Tuning a nanobody against DmsD

How does a binder cover a greasy surface that has charged side chains scattered through it? That is the problem posed by this largely helical site on DmsD, the Tat proofreading chaperone of Enterobacterales. Leucines, isoleucines and aromatic rings share the site with acidic and basic groups, which are costly to bury without a partner.

The target sequence: MGIFNADKLALVKYSGRILGSLFLNPPSSGGNREIISFIASHNWICDWPERNKHIDRYASHLTSSLEYQGETRDTAYTRLFMGPGKLTIPPWGSVWLDKDCVNFGHSTCELRNWMDVKGIAYPRKDAEPEDHLGLLLLLGSWLADQDDETGLSELMSIHLLPWAFHYLHSLTLYADHPFYSSLSALTNETLRLWQKENPVPVRSRKIYFSIREGR

The starting binder, a 123-residue nanobody: QVQLQESGGGLVQAGSSLRLACAATGSTFGLLDMGWYRQAPGKQRGMVAIILFFGLLVYADSVKGRFTISRDNAKNTVYLQMNSLKPEDTATYYCHALKGNLSNMNAPDPDYWGQGTQVTVSS

The two are predicted to dock like this:
């Protein structure tokens, strides 16, 4: 009984920490340099709490991408996550969930209220919006570490899973960089395992953002 | 290894402010969660405020709106600004750091504690 619950929370804690950090910060950041060194090691994926053949393949692609000789990982990060201008595949939930396809929409306010109730604050100065994919993965990791199954279920049902699969699918197809294509594919499959091990009713939402509109 | 050194405690009157500092050596702030816990006489050690390595802040209900945690990456130092101090804030305050484990999930994340600094708030 408790062993099965501990295993499912360990998946969220471990994978959310690694994947969330890689999305939230540039590859050259101190924490991400440490993670990338770990990813470069042979068999790093053996520490992944739950695996399938898709996880193994995407992890192998991610490690292999470290040898890519084209656009650097930091340049790709800037293009995919920072700008300048509008991003092709925006990493913020409100862009996908809210009618105007902009940051700080209604879904952002819902997330902020939920965080306030849980005693979580996020200083806005020099910070990403709270619904950034990387930050939500890291928050999931922290909730799992705290044994907060209710909080994790709420995060997954309301704030993360209604848009994350659409975002990650688009990023896999359109990142135009093997590191980020592999990272997004690995993350997408890992979130399916999160969902499998932590079944929640995912809130149904209309997706307003489309790559073909290019906004 | 991470080593933690607290400073800034003392004796103050109710309503006063204090600023605690915790300097970390031997690690970066990369995957390091840092925070403050406190232990009053006859009580168990409890969380006061945490700053997660990715910038989220978590506060105990009893200190919300009065205490602010912050981090200076250049100095590898975490601060706790304590305003509107009350006698019930009297405790030994401990700095805590948790280094996120990247390998074997069955091993506990390494954590580190400072020696503690006394805060006494007189009425």
């Amino acid at each position: 009984m408790g062993i099965f619950n501990a295993d499912k929370l360990a998946l969220v804690k471990y994978s959310g920490r690694i994947l969330g950090s890689l999305f939230l910060n540039p590859p050259s950041s101190g924490g991400n340099r440490e993670i990338i060194s770990f990813i470069a090691s042979h068999n790093w994926i053996c520490d992944w709490p739950e695996r399938n053949k898709h996880i193994d393949r995407y992890a192998s692609h991610l490690t292999s991408s470290l040898e890519y000789q084209g656009e650097t990982r930091d340049t790709a990060y800037t293009r995919l996550f920072m700008g300048p201008g509008k991003l092709t595949i925006p990493p913020w939930g409100s862009v996908w969930l809210d009618k105007d396809c902009v940051n700080f929409g209604h879904s952002t306010c819902e997330l902020r209220n939920w965080m306030d109730v849980k005693g979580i604050a996020y200083p806005r100065k020099d910070a990403e919006p709270e619904d950034h994919l990387g930050l939500l993965l890291l928050l999931g990791s922290w909730l799992a570490d705290q044994d907060d199954e209710t909080g994790l279920s709420e995060l997954m049902s309301i704030h993360l899973l209604p848009w994350a699969f659409h975002y990650l699918h688009s990023l896999t197809l359109y990142a135009d960089h093997p590191f980020y294509s592999s990272l997004s594919a690995l993350t997408n499959e890992t979130l399916r395992l999160w969902q499998k091990e932590n079944p929640v009713p995912v809130r149904s939402r209309k997706i307003y953002f489309s790559i073909r509109e290019g906004r | 290894q991470v080593q933690l050194q607290e400073s800034g405690g003392g004796l103050v009157q109710a309503g006063s402010s204090l600023r605690l500092a915790c300097a970390a050596t031997g690690s970066t702030f990369g995957l390091l969660d840092m925070g403050w816990y406190r232990q009053a006489p006859g009580k168990q050690r409890g969380m006061v405020a945490i700053i997660l390595f990715f910038g989220l802040l978590v506060y105990a209900d009893s200190v919300k709106g009065r205490f602010t945690i912050s981090r200076d990456n250049a100095k590898n130092t975490v601060y706790l600004q304590m305003n509107s101090l009350k006698p019930e804030d009297t405790a030994t305050y401990y700095c805590h750091a948790l280094k996120g484990n990247l390998s074997n999930m069955n091993a506990p994340d390494p954590d580190y504690w400072g020696q503690g600094t006394q805060v006494t708030v007189s009425s």

Numbering runs sequentially along each chain and follows no antibody scheme. All structures here are computed, and each swap's effect is inferred from those predictions rather than measured.

At the start, the binder's CDR2 loop lies against target L135, L138, L139 and W142 and pairs its backbone with target G119 and A121. CDR3 reaches target Y14, I35 and F38 and the charges of K13, R17 and E34. Each mutant is built on the current lead, the best design so far, and every swap is in the binder.

Problem: What do L52F in CDR2 and K99F in CDR3 do to the starting design?

Solution: Predicted affinity decreases sharply, and the starting design stays. Binder L52 originally rests on target W142, while K99 forms a salt bridge with target E34. The mutant cannot be placed reliably on the target, so its contacts offer no explanation.

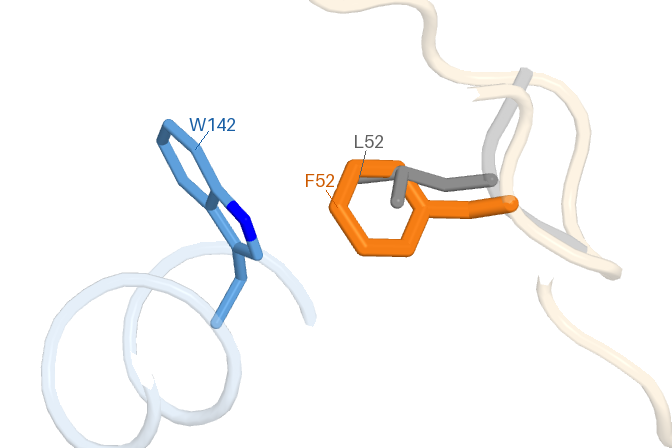
Binder swap L52F beside target W142, with the old side chain in gray, the new one in orange and the target in blue. Throughout, dashed lines are the polar contacts of just the one model drawn; the discussion ignores those that don't recur across predictions.

Problem: What happens when two glycines gain side chains, through G30E in CDR1 and G100F in CDR3?

Solution: The pair is predicted to stabilize the complex, making this the current lead. Binder G100 only grazes target R17, whereas F100 lies against target Y14, R17 and I18. Binder position 30 remains peripheral. Elsewhere, binder T28 and L31 gain hydrogen bonds to target E34 and R17, and binder K99 loses its salt bridge. The new ring plausibly buries exposed nonpolar surface, though its effect is not separated from that of G30E.

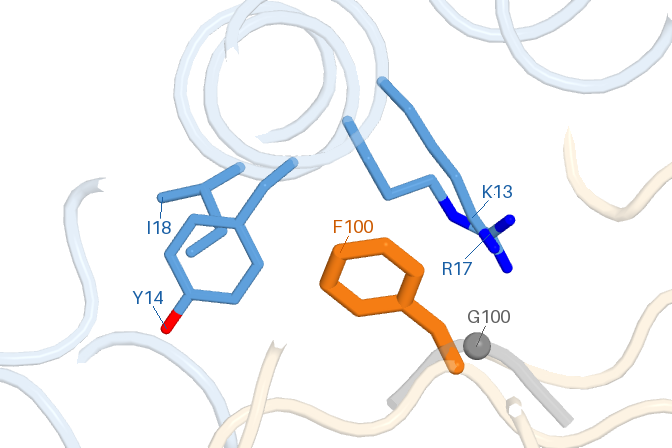
G100F with target K13, Y14, R17 and I18.

Problem: How does the current lead respond to L57T in CDR2 and M105P in CDR3?

Solution: Predicted affinity increases, and both swaps are carried forward. Binder T57 keeps the backbone hydrogen bond to target A121 and the contact with P123, but no longer packs against A121. Binder P105 stays on target Y14 and trades target P49 for D47. Threonine suits an extended backbone and proline stiffens a loop, so either may favor the bound shape.

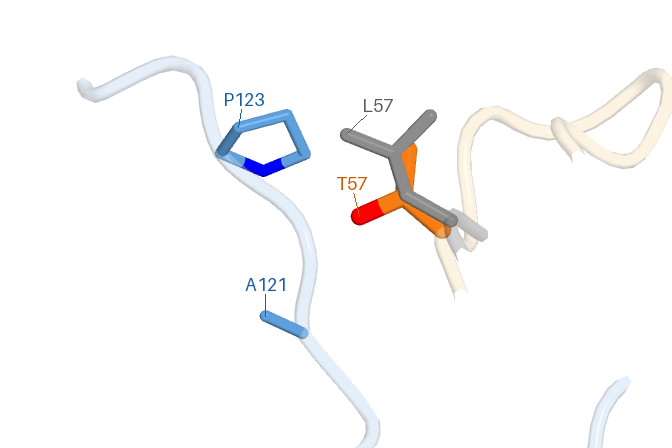
L57T with target A121 and P123.

Problem: What about D33W in CDR1 together with T57I?

Solution: This is predicted to be harmful, and neither swap is kept. Binder D33 forms a salt bridge with target R17, which W33 exchanges for packing against target R17, W142 and D145. Binder I57 retains threonine's main contacts. The extra surface may not repay the loss of a charged partner.

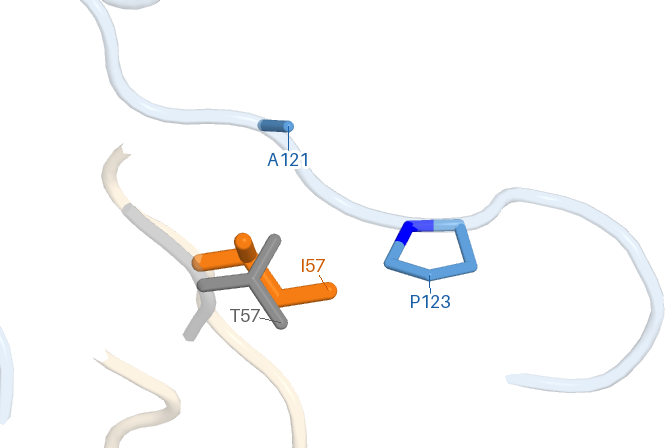
T57I beside target A121 and P123.

Problem: How does T57I fare when paired with F100T?

Solution: The mutant is predicted to destabilize the complex and is set aside. Binder F100 now spans target K13, Y14 and R17, while T100 reaches only R17, albeit with a hydrogen bond. That suggests broad coverage of this helix is valuable, although I57, which again holds its main contacts, could share the blame.

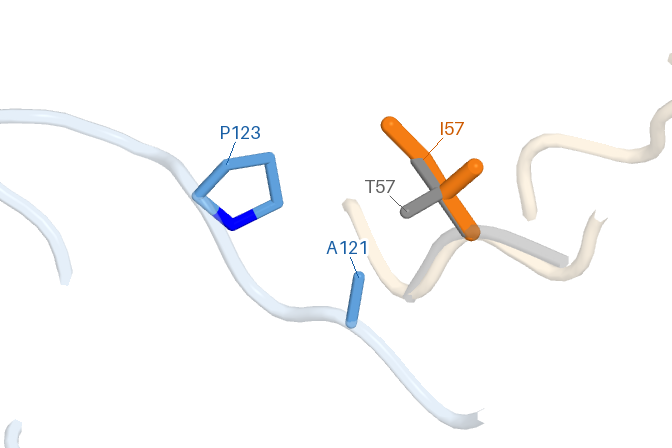
Binder position 57, changed by T57I, with target A121 and P123.

Problem: What follows from V58I in CDR2 plus P105M, which restores the original methionine?

Solution: Predicted affinity decreases steeply, so the current lead stands. Binder I58 meets target W142 just as valine does, and M105 keeps target Y14 while leaving D47 for A10 and P49. Nearby, binder L56 loses target W142 and T57 loses target P123. A nudged CDR2 and a looser CDR3 are both possible causes.

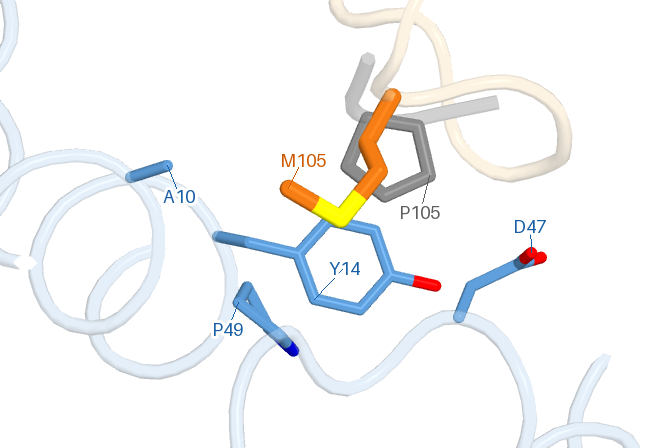
P105M with target A10, Y14, D47 and P49.

Problem: What is the effect of changing two CDR2 leucines, with L52N and L56V?

Solution: The pair is predicted to be harmful and is dropped. Binder N52 still touches target W142, and V56 still touches target I120 and W142. However, binder F53 slips off target S21 and T57 off target P123. A polar amide and a shorter branch probably cover the tryptophan less well than leucines do.

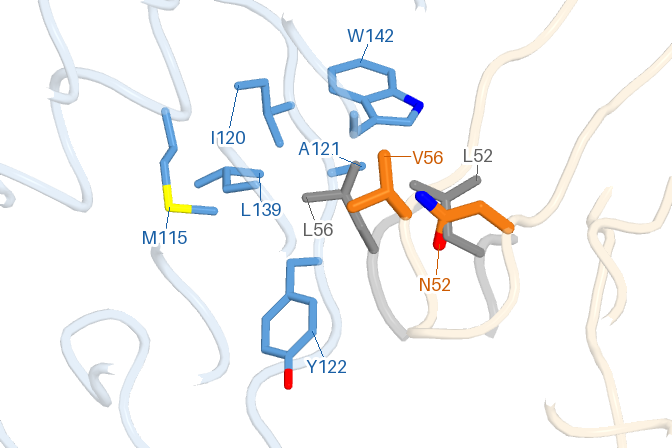
L56V and L52N with target residues including I120, Y122, L139 and W142.

Problem: What do two aromatic rings in CDR1, from L31Y and D33W, bring?

Solution: They are predicted to destabilize the complex strongly, and neither stays. Binder Y31 keeps the backbone hydrogen bond to target R17 but loses leucine's contact with target E34. Binder W33 again gives up the salt bridge, this time lying against target R17, S141 and W142. CDR2 contacts shift too, hinting that the added bulk disturbs the wider fit.

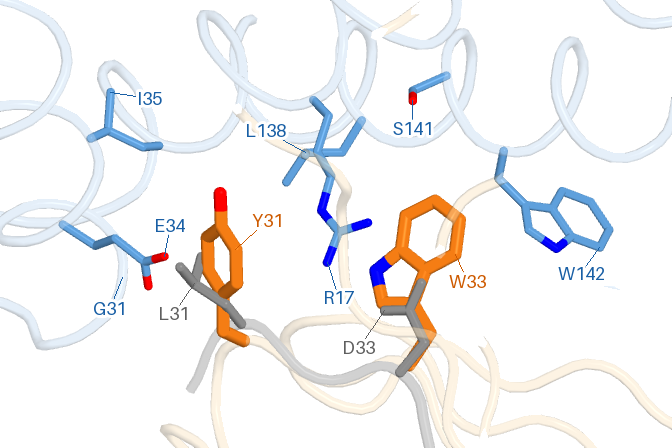
L31Y and D33W with target residues including R17, G31, E34, S141 and W142.

Problem: Where do T28L in CDR1 and L56I in CDR2 leave the design?

Solution: They are predicted to be harmless but bring no clear gain, so the current lead is unchanged. Binder L28 stays on target G30 without threonine's hydrogen bond to target E34. Binder I56 keeps target I120 and exchanges W142 for Y122, while binder E30 gains a hydrogen bond to the backbone of target G30. Gains and losses may roughly cancel.

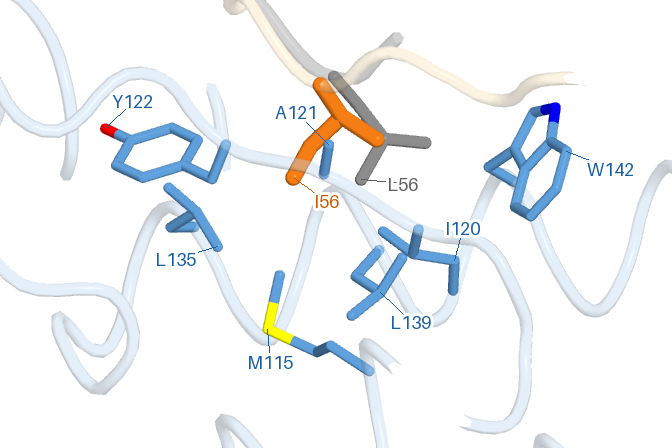
L56I with target residues including I120, Y122, L135, L139 and W142.

Problem: What happens when F53N and F54S replace two CDR2 rings with small polar groups?

Solution: The swaps are predicted to be helpful, and this mutant becomes the current lead. Binder N53 keeps target R17 but releases S21 and L138, and binder S54 keeps target L138 but releases L135. Meanwhile, binder L56 moves from target W142 onto L135 and L139. Removing the rings may let that leucine settle into the hydrophobic patch.

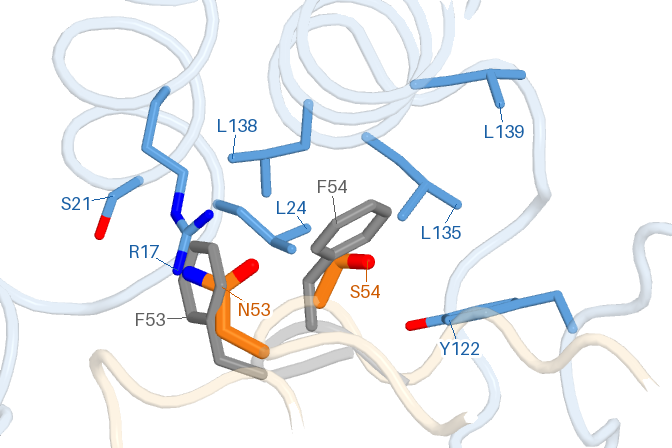
F54S and F53N with target residues including R17, S21, L135, L138 and L139.

Problem: How does CDR1 take L31F and D33E?

Solution: Predicted affinity decreases greatly, and both are discarded. Binder F31 covers target G31, E34 and I35 as leucine does, but the backbone hydrogen bond to target R17 disappears. Binder E33 preserves the salt bridge with R17 while bringing its charge near target D145. The missing bond and the repulsion could each contribute.

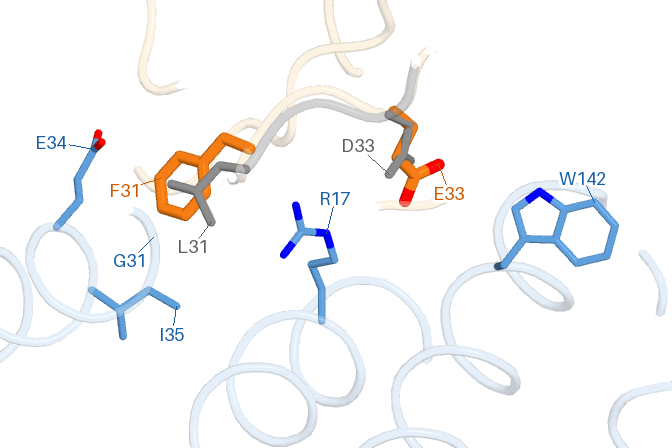
L31F and D33E with target R17, G31, E34, I35 and W142.

Problem: What comes of adding tryptophans through V58W and L102W?

Solution: The mutant is predicted to be very harmful and goes no further. Binder W58 touches target I120 as well as W142. In CDR3, L102 sits against target I18, I35 and F38, whereas W102 loses F38 and hydrogen bonds to target E34. Binder N53 also leaves target R17. Despite their new contacts, the rings may be too large to seat well.

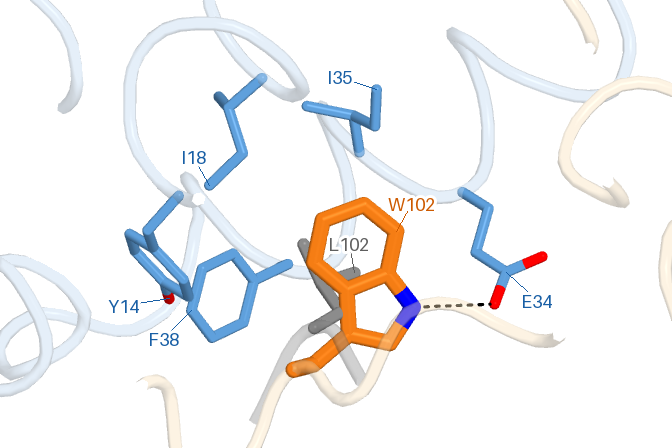
L102W with target Y14, I18, E34, I35 and F38.

Problem: And isoleucines, through L31I and P105I?

Solution: Predicted affinity decreases, leaving the current lead in place. Binder I31 holds its backbone hydrogen bond and its contact with target G31, but loses target E34 and I35. Binder I105 stays on target Y14 and shifts from D47 to P49. Earlier branching may shorten the reach of position 31, and removing proline may relax CDR3.

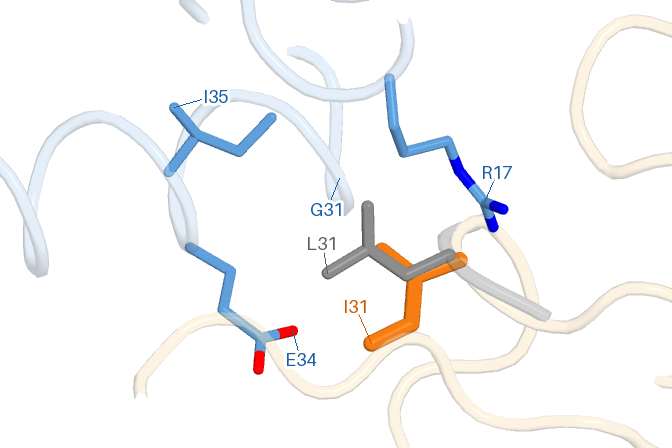
L31I with target R17, G31, E34 and I35.

Problem: What do T28N and V58F do together?

Solution: They are predicted to destabilize the complex and are not retained. Binder N28 keeps the hydrogen bond to target E34, and both it and binder E30 gain bonds to the target backbone. Binder F58 adds target I120 to its contact with W142, while binder L56 loses I120 and N53 loses target R17. The ring may displace its neighbor, and exposed hydrogen bonds often earn little because water competes for them.

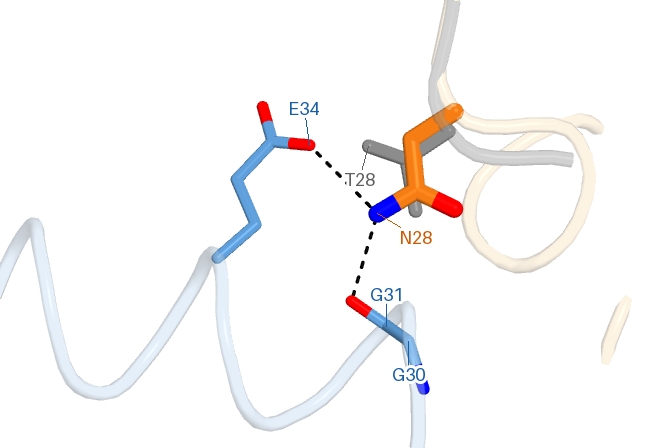
T28N with target G30, G31 and E34.

Problem: How does the interface respond to N53S and L102N?

Solution: A large decrease in predicted affinity rules this mutant out. Binder S53 only brushes target R17, where asparagine rests against it. Binder N102 maintains the backbone hydrogen bond to target Y14 and the contact with F38, but loses target I18 and I35. An amide is probably a poor match for those hydrocarbon side chains.

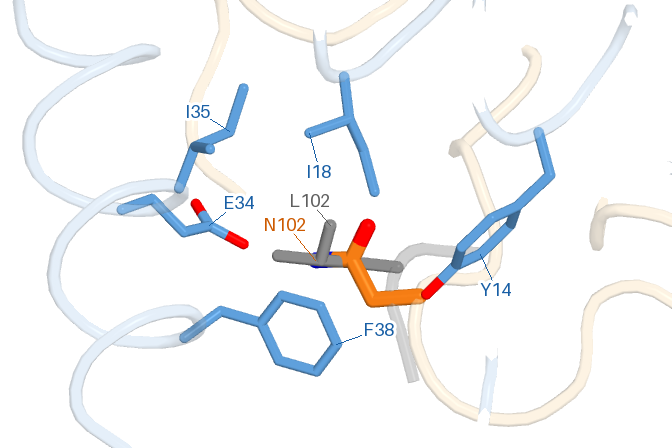
L102N with target Y14, I18, E34, I35 and F38.

Problem: What if L32D adds a negative charge to CDR1 while D109N removes one from CDR3?

Solution: The exchange is predicted to be harmful and is not adopted. Binder L32 hardly reaches target R17, and D32 finds no consistent partner. D109N relieves a repulsion with target D145 but removes the salt bridge to target K13, and binder D33 now sits near D145. The overall charge pairing seems to suffer.

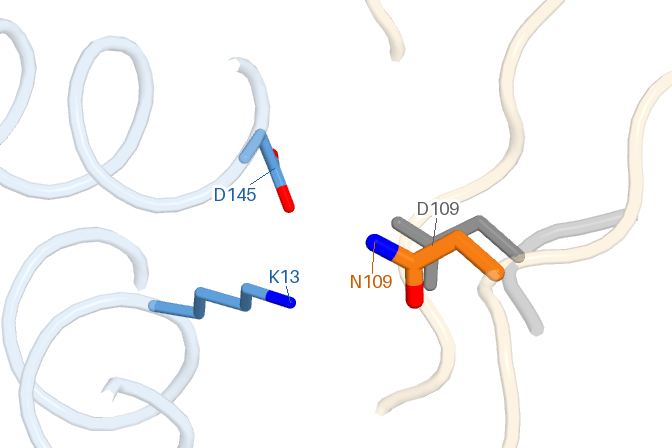
D109N with target K13 and D145.

Problem: What results from E30S and L102V?

Solution: The pair is predicted to destabilize the complex severely, so the current lead remains. Binder S30 replaces a contact with target G30 by a hydrogen bond to the backbone of target G31. Binder V102 keeps target Y14, I35 and F38 but misses I18, and binder N53 loses target R17. Valine may be too short to fill this spot.

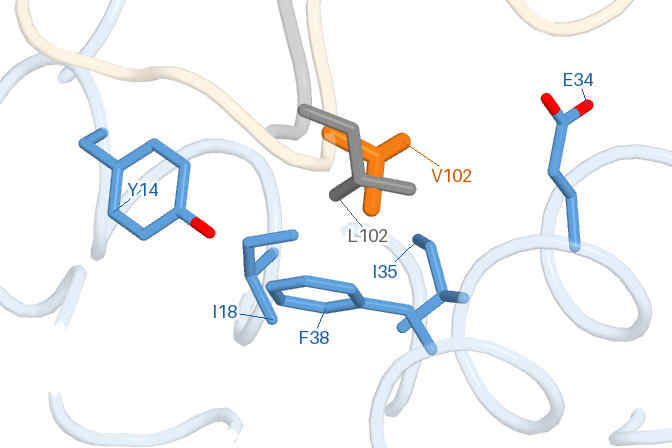
L102V with target Y14, I18, E34, I35 and F38.

The best design overall carries G30E, F53N, F54S, L57T, G100F and M105P. Its interface is confidently modelled, and its predicted affinity is far above that of the start.

Its sequence: QVQLQESGGGLVQAGSSLRLACAATGSTFELLDMGWYRQAPGKQRGMVAIILNSGLTVYADSVKGRFTISRDNAKNTVYLQMNSLKPEDTATYYCHALKFNLSNPNAPDPDYWGQGTQVTVSS

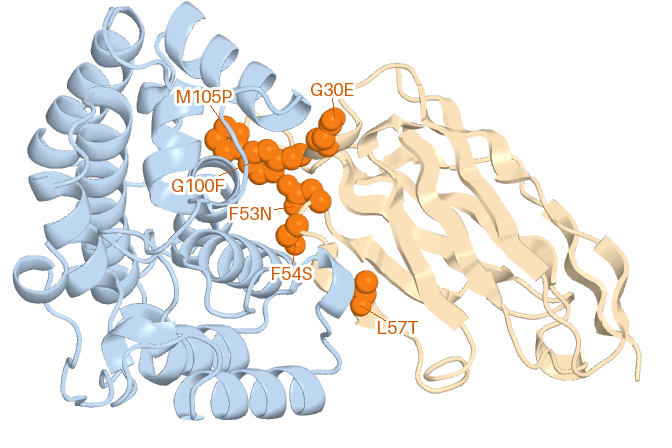
The whole final complex, with the target in pale blue, the binder in pale orange and the side chains that differ from the start as orange spheres.

What does DmsD want from a binder? The swaps all come in pairs, so preferences at single positions are inferences. In CDR3, the predictions favor an aromatic ring at 100 across target Y14, R17 and I18, proline at 105 against target Y14, and an acid at 109 for target K13. They also favor leucine at 102, spanning target I18, I35 and F38. Mutants with a larger, shorter or polar residue there each lose part of that contact and much predicted affinity.

In CDR1, the predictions favor leucine at 31, which combines a backbone hydrogen bond to target R17 with packing on G31, E34 and I35, and a short acid at 33 to pair with R17. In CDR2, they favor small polar residues at 53 and 54, threonine at 57 along the backbone of target A121, and modest aliphatic side chains around them: binder L52 and V58 on target W142, and binder L56 among target I120, Y122, L135 and L139.

The predictions argue against enlarging binder positions 31, 33, 58 and 102, giving up the salt bridges to target K13 and R17, or moving more negative charge toward target D145. Across this site, they favor side chains sized to their spot over ones that simply touch more of the target.